# Nanobody substitutions against a four helix bundle protein

The target is a four helix bundle protein from a Myxococcales bacterium.

Target sequence: MTTYELTVDMVRAMRPVLERIARQDPDLARQLRRAAASVPLNVAEGLPSRGRNRGAHLQRALGSARECVACLDVAGALGYASETLVADARARVDRCCAALWCLVHRPRW

Starting nanobody binder, numbered sequentially along the chain: QVQLVESGGGLVRTGGSLRLSCAASGSVSWAGVFKWYRQAPGLQREWIATIFNEDVVDYASSVEGRFTGSRENEETVYLYLNNLEPEDTAVYYCEVFNLRTQESYWGQGTQVTVSS

Predicted starting complex, target first:
């Protein structure tokens, strides 16, 4: 599975937790939805680009993925969704964060 | 706690091939990034590959085109060593770094010996 495919899979898997959050806090749900959608959009722009444009888009994608983590942590803390549902969504975001971190911080040996 | 075990090393002739395996015991999520290193006698440990997914995979120039890495699942990666040369003789080590927990774990290594 490519990084782009991982990010789309993350957005797909977000649907159940977004539905639960939206019932109690529509503003947080909109924030999470926007951040989640931003991830694959920036990956799609960044991967075929070179130099600063590539780095800038991939860094924005990583930042948006980290924002998804924060939104999920807030939703869990406020009890908007079950611990299991939050953990399942969080695991998908963590996988995307790992892939994006590697792309942004390419080790040069 | 994660423990890594490398396997698949051995003695081969120049031009031969081997498949190395790195298997983790314990919890390694898809957030784990696998790396391969090698250390020849008297030399510093050398990074040779990083493996996460299909498009997050990279190789040192010294092995690019001859070595191929793949990840089977959350806990297992392979390194295919092709067209081996005596200079590839080393102990090969696997590392996993979990980006969520920031923890790093190493295996004990597997010996690869390439004879002329």
């Amino acid at each position: 599975m490519t990084t782009y495919e991982l990010t789309v899979d993350m957005v797909r898997a977000m649907r159940p937790v977004l539905e639960r959050i939206a019932r109690q806090d529509p503003d947080l749900a909109r924030q999470l939805r926007r951040a989640a959608a931003s991830v694959p959009l920036n990956v799609a722009e960044g991967l075929p680009s070179r130099g600063r444009n590539r780095g800038a888009h991939l860094q924005r994608a990583l930042g948006s993925a980290r924002e998804c983590v924060a939104c999920l942590d807030v939703a869990g803390a406020l009890g908007y969704a079950s611990e299991t549902l939050v953990a399942d969504a969080r695991a998908r975001v963590d996988r995307c964060c790992a892939a994006l971190w590697c792309l942004v911080h390419r080790p040069r040996w | 706690q994660v423990q890594l075990v490398e396997s698949g090393g051995g003695l081969v002739r120049t031009g031969g091939s081997l498949r190395l395996s790195c298997a983790a015991s314990g919890s390694v999520s898809w957030a784990g990034v696998f790396k391969w290193y090698r250390q020849a006698p008297g030399l510093q440990r050398e990074w040779i590959a990083t493996i996460f997914n299909e498009d997050v995979v990279d190789y040192a120039s010294s092995v690019e085109g001859r070595f191929t890495g793949s990840r089977e699942n959350e806990e297992t990666v392979y390194l295919y060593l092709n067209n081996l040369e005596p200079e590839d003789t080393a102990v090969y080590y696997c590392e996993v770094f979990n980006l969520r927990t920031q923890e790093s774990y190493w295996g004990q290594g597997t010996q690869v010996t390439v004879s002329s």

All structures and effects on binding here are computed, and none has been tested by experiment.

1. Is E54→N worth making in the binder? E54, in CDR2, hydrogen-bonds to the backbone of target M1, rests against M1 and T2, and lies near the like-charged E5. Probably not; binding is predicted to fall sharply. No reliable bound arrangement emerges, so the starting design remains the running best. Glutamate's fit at the target's N-terminus may matter more than any repulsion from E5.

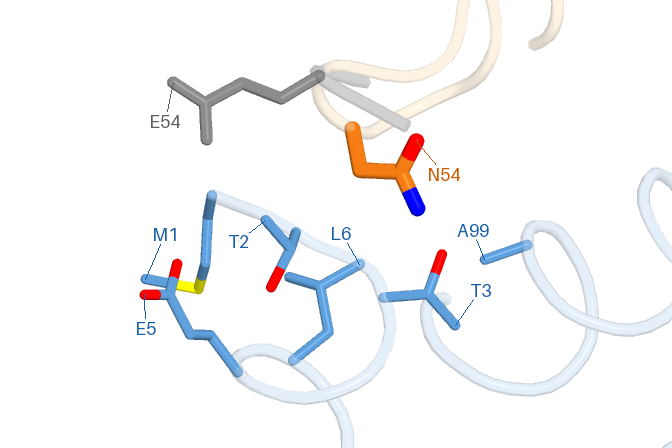
E54→N overlaid on the earlier pose, with the old side chain gray, the new one orange, and target residues including M1, T2 and E5 blue. Only one of the repeated predictions is pictured each time, with dashes for its possible hydrogen bonds; the description keeps to bonds found in a majority of the models.

2. Would T50→S make the binder better, given that T50 in CDR2 only grazes target P107? Probably not; predicted binding looks about the same, and the running best stands. S50 and binder V56 now meet target W109, and binder W47 reaches target R108, while binder N53 loses its hydrogen bond to the backbone of target M1. These gains and the loss may roughly cancel.

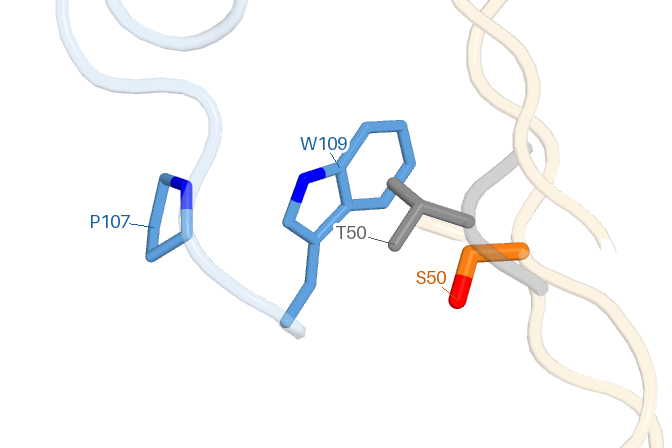
T50→S with target P107 and W109.

3. In CDR2, D55 lies against target T2 and T3 and hydrogen-bonds to T3, including its backbone. Could D55→E cost the binder some of its grip? Yes, the predicted grip loosens greatly. The model cannot place this candidate with confidence, and it is set aside. Since the charge is unchanged, the likely problem is geometry: an extra methylene could push the carboxylate out of hydrogen-bonding position.

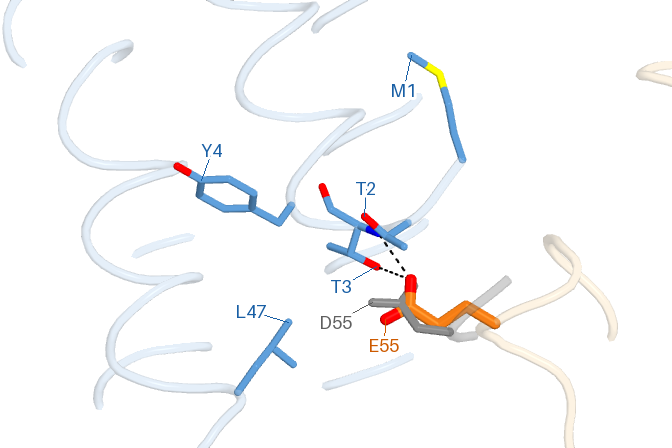
D55→E near target M1, T2 and T3.

4. If we introduce V33→F in CDR1, where valine touches target C102, should we expect the binder to improve? No, expect a steep decline. No dependable pose is found, and valine stays. Both side chains are hydrophobic, but the space against this target helix may be too tight for an aromatic ring.

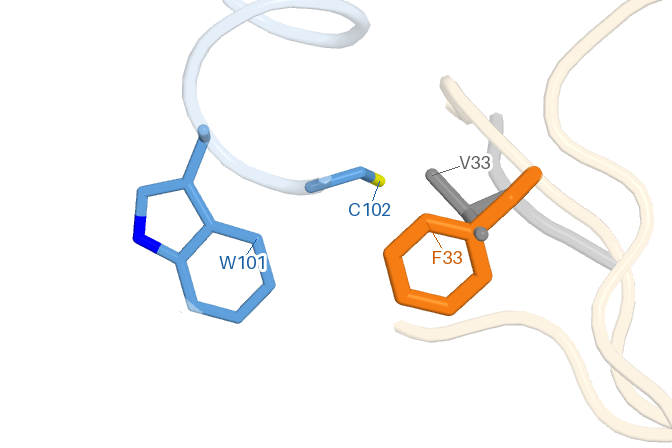
V33→F overlaid on the earlier pose, beside target W101 and C102.

5. What is the impact of E54→F on binding strength, given the glutamate's contacts with target M1 and T2 and its closeness to E5? Predicted binding strength decreases greatly, and the candidate, lacking a convincing pose, is dropped. A bulky nonpolar ring seems to replace glutamate no better than a short amide does, although both remove the negative charge.

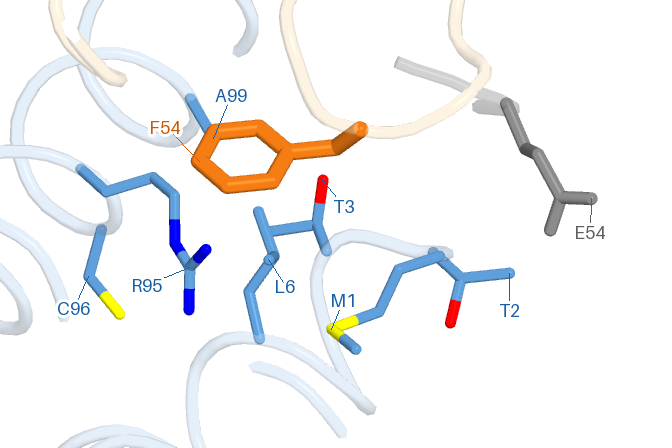
E54→F overlaid on the earlier pose, among target residues including M1, T2, L6 and R95.

6. Does N53→Q strengthen or weaken the complex, when N53 in CDR2 hydrogen-bonds to target T3 and the backbone of M1? It is predicted to weaken it severely. The binder has no well-defined placement, so asparagine is kept. Glutamine offers the same amide one carbon farther out, which suggests that these bonds need the shorter reach.

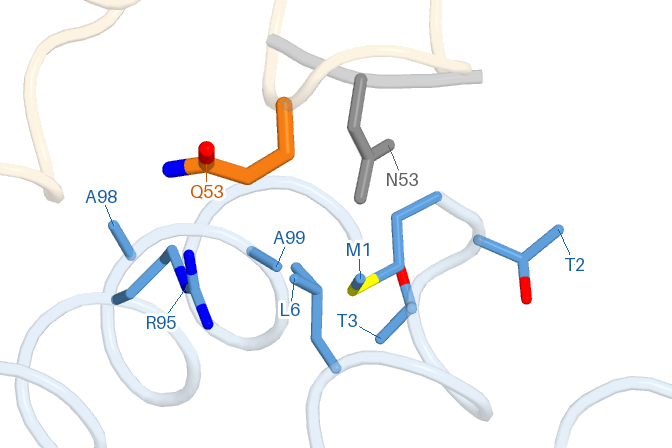
N53→Q overlaid on the earlier pose, near target M1, T2 and T3.

7. G32, in CDR1, has no lasting contact with the target. Is G32→F worth a try? Probably, yes. A gain in binding is predicted, and this candidate becomes the running best. F32 makes no lasting contact either, but binder A31 now touches target D94, binder D58 meets target R106, and the backbone of binder D55 hydrogen-bonds to R106. The benefit is presumably indirect, perhaps because replacing a flexible glycine steadies the loop.

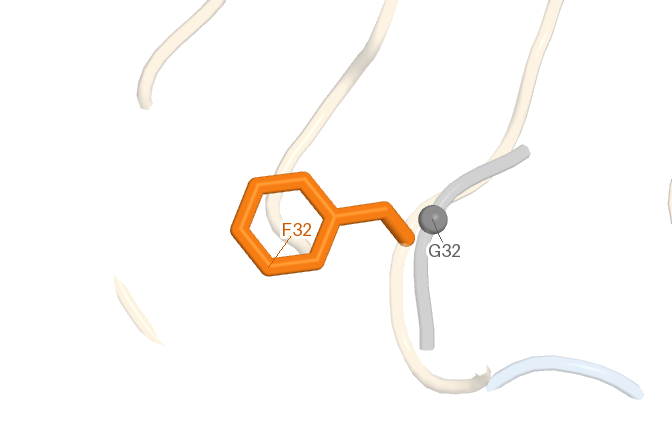
G32→F, with no target residue near enough to draw.

8. Would D55→Y improve the running best, in which D55 contacts target T2, hydrogen-bonds to T3 and reaches R106 through its backbone? Probably not; predicted binding looks far worse, and aspartate stays. The binder shifts, leaving Y55 against target M1 and L6 without the old hydrogen bonds. Binder V33 loses target C102, and binder F52 loses target R95 and A99. As with glutamate, a larger residue apparently cannot reproduce aspartate's fit at T3.

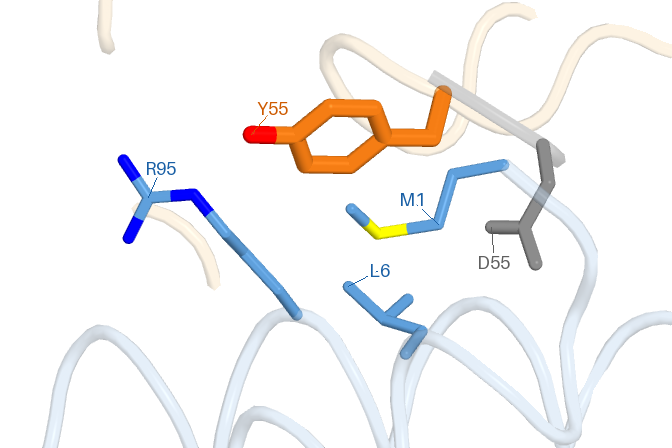
D55→Y with the old binder overlaid on the new pose, near target M1, L6 and R95.

9. Could V56→G loosen the binder's hold, with V56 in CDR2 resting on target C102 and L103? Yes, the hold is predicted to loosen drastically. No credible pose results, and the substitution is discarded. Glycine probably leaves this hydrophobic patch uncovered and may also make the loop too flexible.

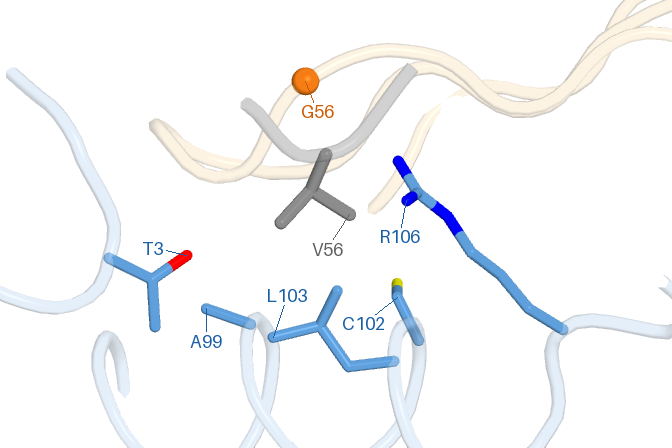
V56→G overlaid on the earlier pose, near target A99, C102 and L103.

10. If we introduce Y59→W in CDR2, where tyrosine only brushes target R108, should we expect a better binder? Yes, improvement is expected, and W59 joins F32 in the running best. The tryptophan has no persistent target contact, though binder N53 now touches target L6. The contacts do little to explain the gain, which may come from a subtle adjustment of CDR2.

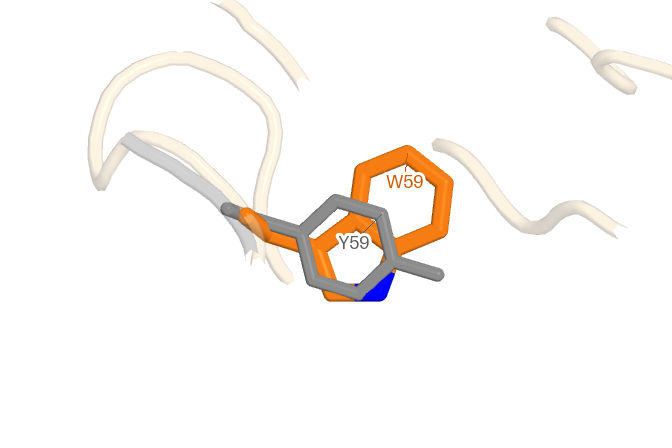
Y59→W, with no target residue close enough to show.

11. F97, in CDR3, sits against target W101. How does F97→I affect binding strength? Predicted strength drops steeply, so phenylalanine is retained. I97 no longer keeps contact with the target. Binder L99 gains target A98, but binder A31 loses target D94, binder N53 loses target L6, and the backbone hydrogen bond between binder E54 and target M1 disappears. The ring on W101 probably helps seat the whole binder in a way that a smaller, branched side chain cannot.

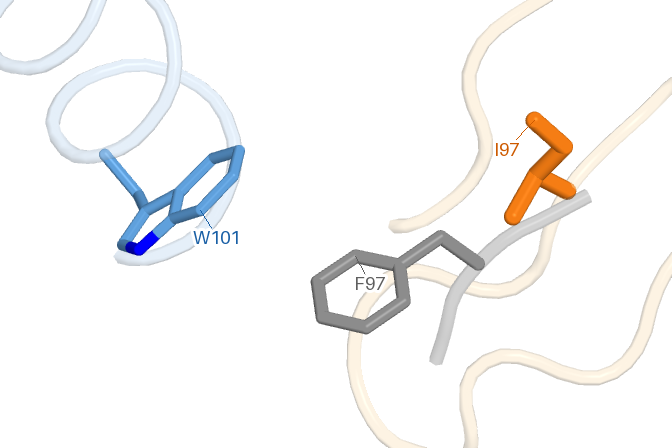
F97→I beside target W101.

12. Does F52→G strengthen or weaken the complex, given that F52 in CDR2 spans target R95, A98 and A99? The prediction is a much weaker complex with no trustworthy pose, and the running best is unchanged. The target's two small alanines offer a shallow nonpolar surface that suits a ring, and glycine would presumably leave a gap there.

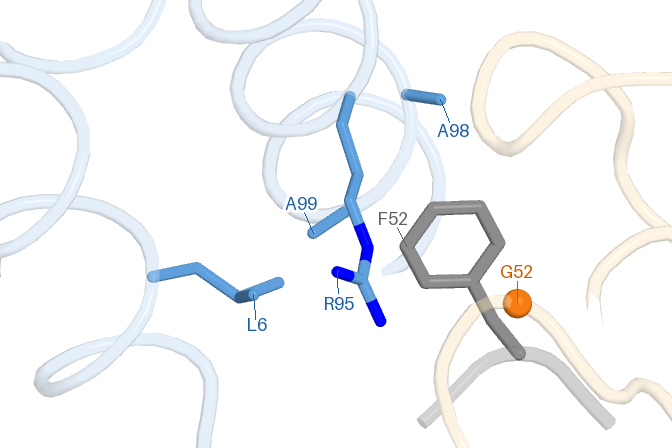
F52→G overlaid on the earlier pose, near target R95, A98 and A99.

13. Is E54→P worthwhile, when E54 touches target M1 and T2 and shares a backbone-to-backbone hydrogen bond with M1? Probably not; a large loss of binding is predicted. The model settles on no clear pose, and glutamate stays. Proline lacks a backbone NH and restricts the loop's shape, which could add to the apparent cost of losing glutamate seen in the earlier substitutions.

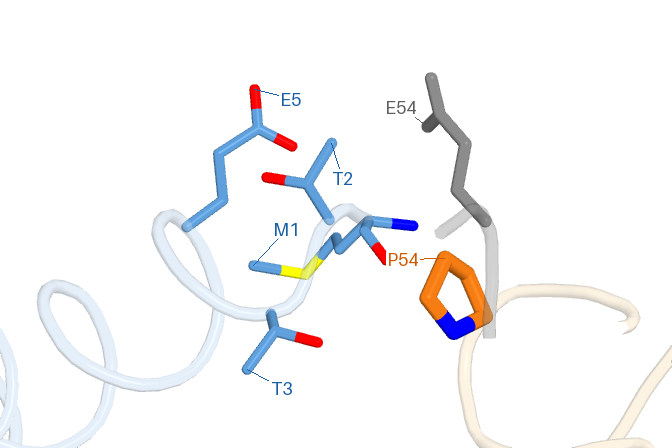
E54→P overlaid on the earlier pose, near target M1, T2, T3 and E5.

14. In CDR2, D58 lies against target R106 and forms a salt bridge with it. Would D58→F make the binder better? Probably, yes; predicted binding improves, and F58 joins F32 and W59 in the running best. The ring contacts target C102, L103 and R106, and binder W47, in the framework, gains target W109. The salt bridge goes, as does the backbone hydrogen bond from binder D55 to R106. Covering the hydrophobic patch likely outweighs both, since exposed polar pairs must compete with water.

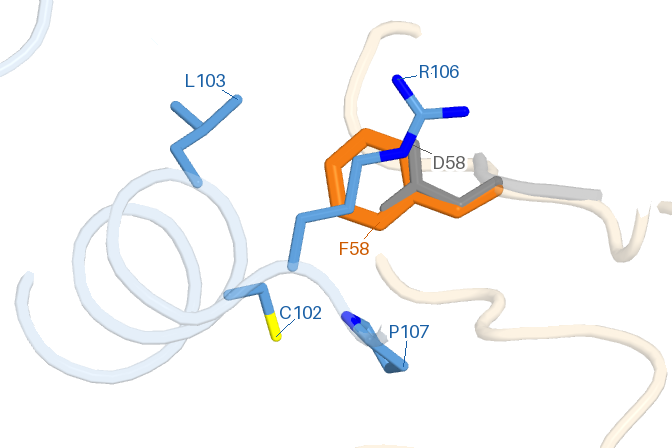
D58→F with target C102, L103, R106 and P107.

15. Could E54→Y cost the binder some grip, with E54 still touching target M1 and T2 and bonded to the M1 backbone? Yes, the modelled grip becomes far looser, and this candidate is left behind without a reliable pose. Adding a hydroxyl to the ring brings no rescue. Amide, aromatic and proline replacements all fare poorly, suggesting a specific need for glutamate that the contacts do not fully explain.

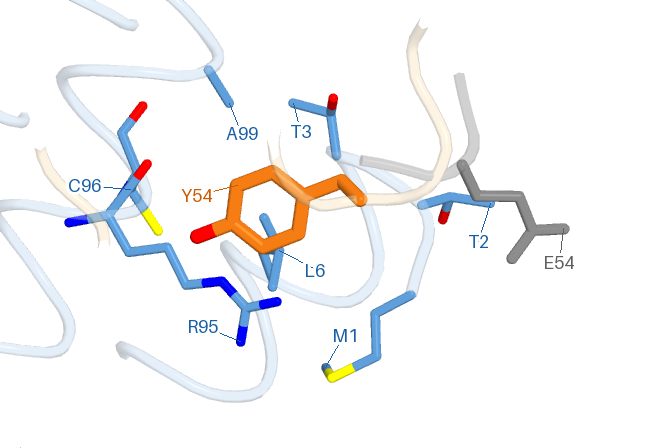
E54→Y overlaid on the earlier pose, among target residues including M1, T2, L6 and R95.

16. If we introduce W30→F in CDR1, where tryptophan leans on target R95, should we expect an improvement? No, expect no meaningful change, and the running best keeps W30. F30 touches R95 too, so a single ring seems sufficient against this arginine.

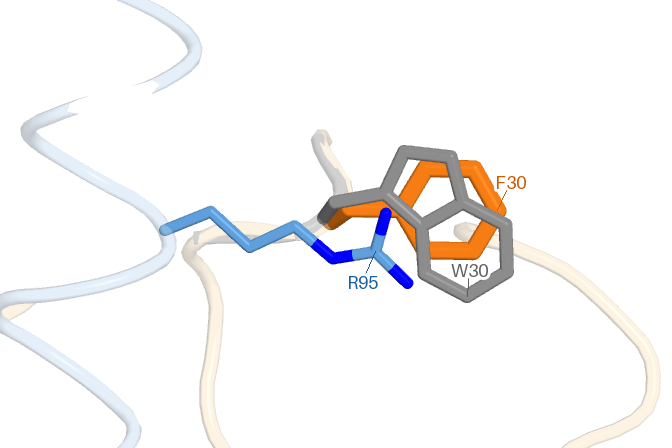
W30→F beside target R95.

17. R100, in CDR3, forms a salt bridge with target D94 in the starting design, but in the running best it just lies near the like-charged target R90. What does R100→P do to binding strength? Predicted strength is essentially unaffected, and the substitution is not adopted. P100 only skims target D94, and binder W47 loses target W109. Any relief of repulsion may be offset by that loss, or the position may simply contribute little.

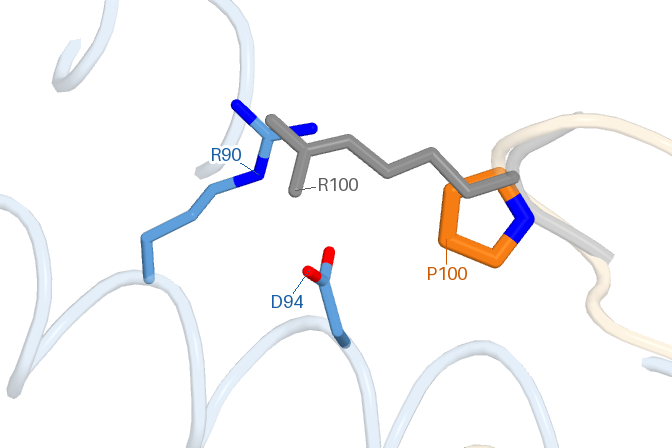
R100→P with target R90 and D94.

18. Does L99→M strengthen or weaken the complex, when L99 in CDR3 contacts target C97 and W101? It is predicted to weaken it, so leucine stays. M99 keeps target W101 but trades C97 for A98. Branched leucine may fit this surface more snugly than the more flexible methionine, though the contacts alone do not settle the matter.

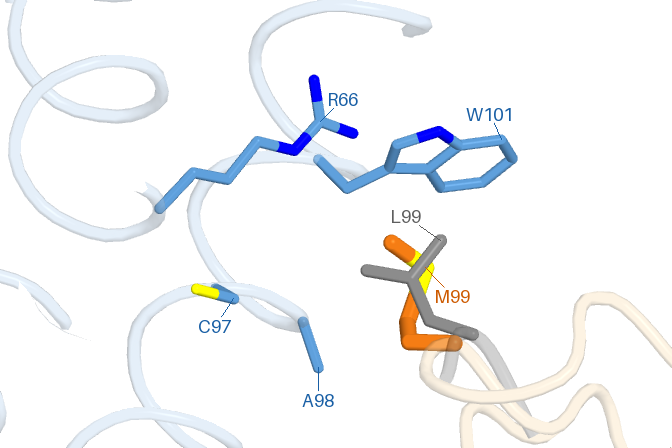
L99→M near target C97, A98 and W101.

The best design overall carries G32→F, Y59→W and D58→F. It is predicted to bind far better than the starting design, with a confidently modelled interface.

Final binder sequence: QVQLVESGGGLVRTGGSLRLSCAASGSVSWAFVFKWYRQAPGLQREWIATIFNEDVVFWASSVEGRFTGSRENEETVYLYLNNLEPEDTAVYYCEVFNLRTQESYWGQGTQVTVSS

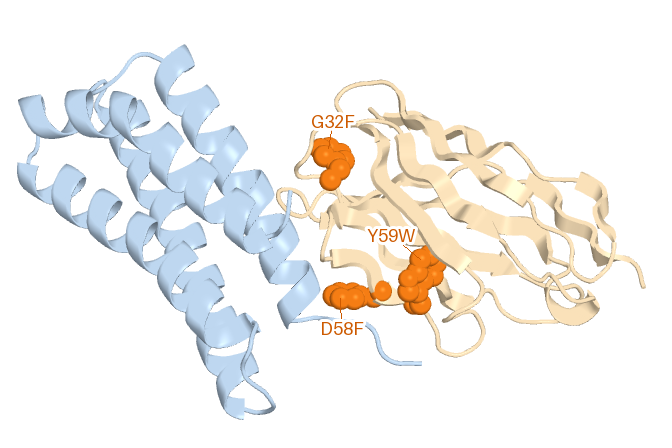
The whole final complex, with the target pale blue, the binder pale orange and the side chains that differ from the start as orange spheres.

At the target's N-terminus, the predictions favor a precise polar fit: binder N53, E54 and D55 form hydrogen bonds with target M1 and T3. Avoid lengthening N53 or D55, or replacing E54 merely because target E5 is nearby.

Along the target helix from R95 to L103, they favor hydrophobic side chains of matching size. These are the binder's F52 over target R95, A98 and A99, compact V33 on C102, V56 and F58 over C102 and L103, and F97 and L99 against W101. At binder position 58, a ring is preferred to a salt bridge with target R106. Avoid glycine at 52 or 56, phenylalanine at 33, isoleucine at 97 and methionine at 99.

Binder positions 30, 50 and 100 tolerate the substitutions tried without gaining from them. The predictions also favor phenylalanine at 32 and tryptophan at 59, which make no lasting target contact and may instead support the loops that do.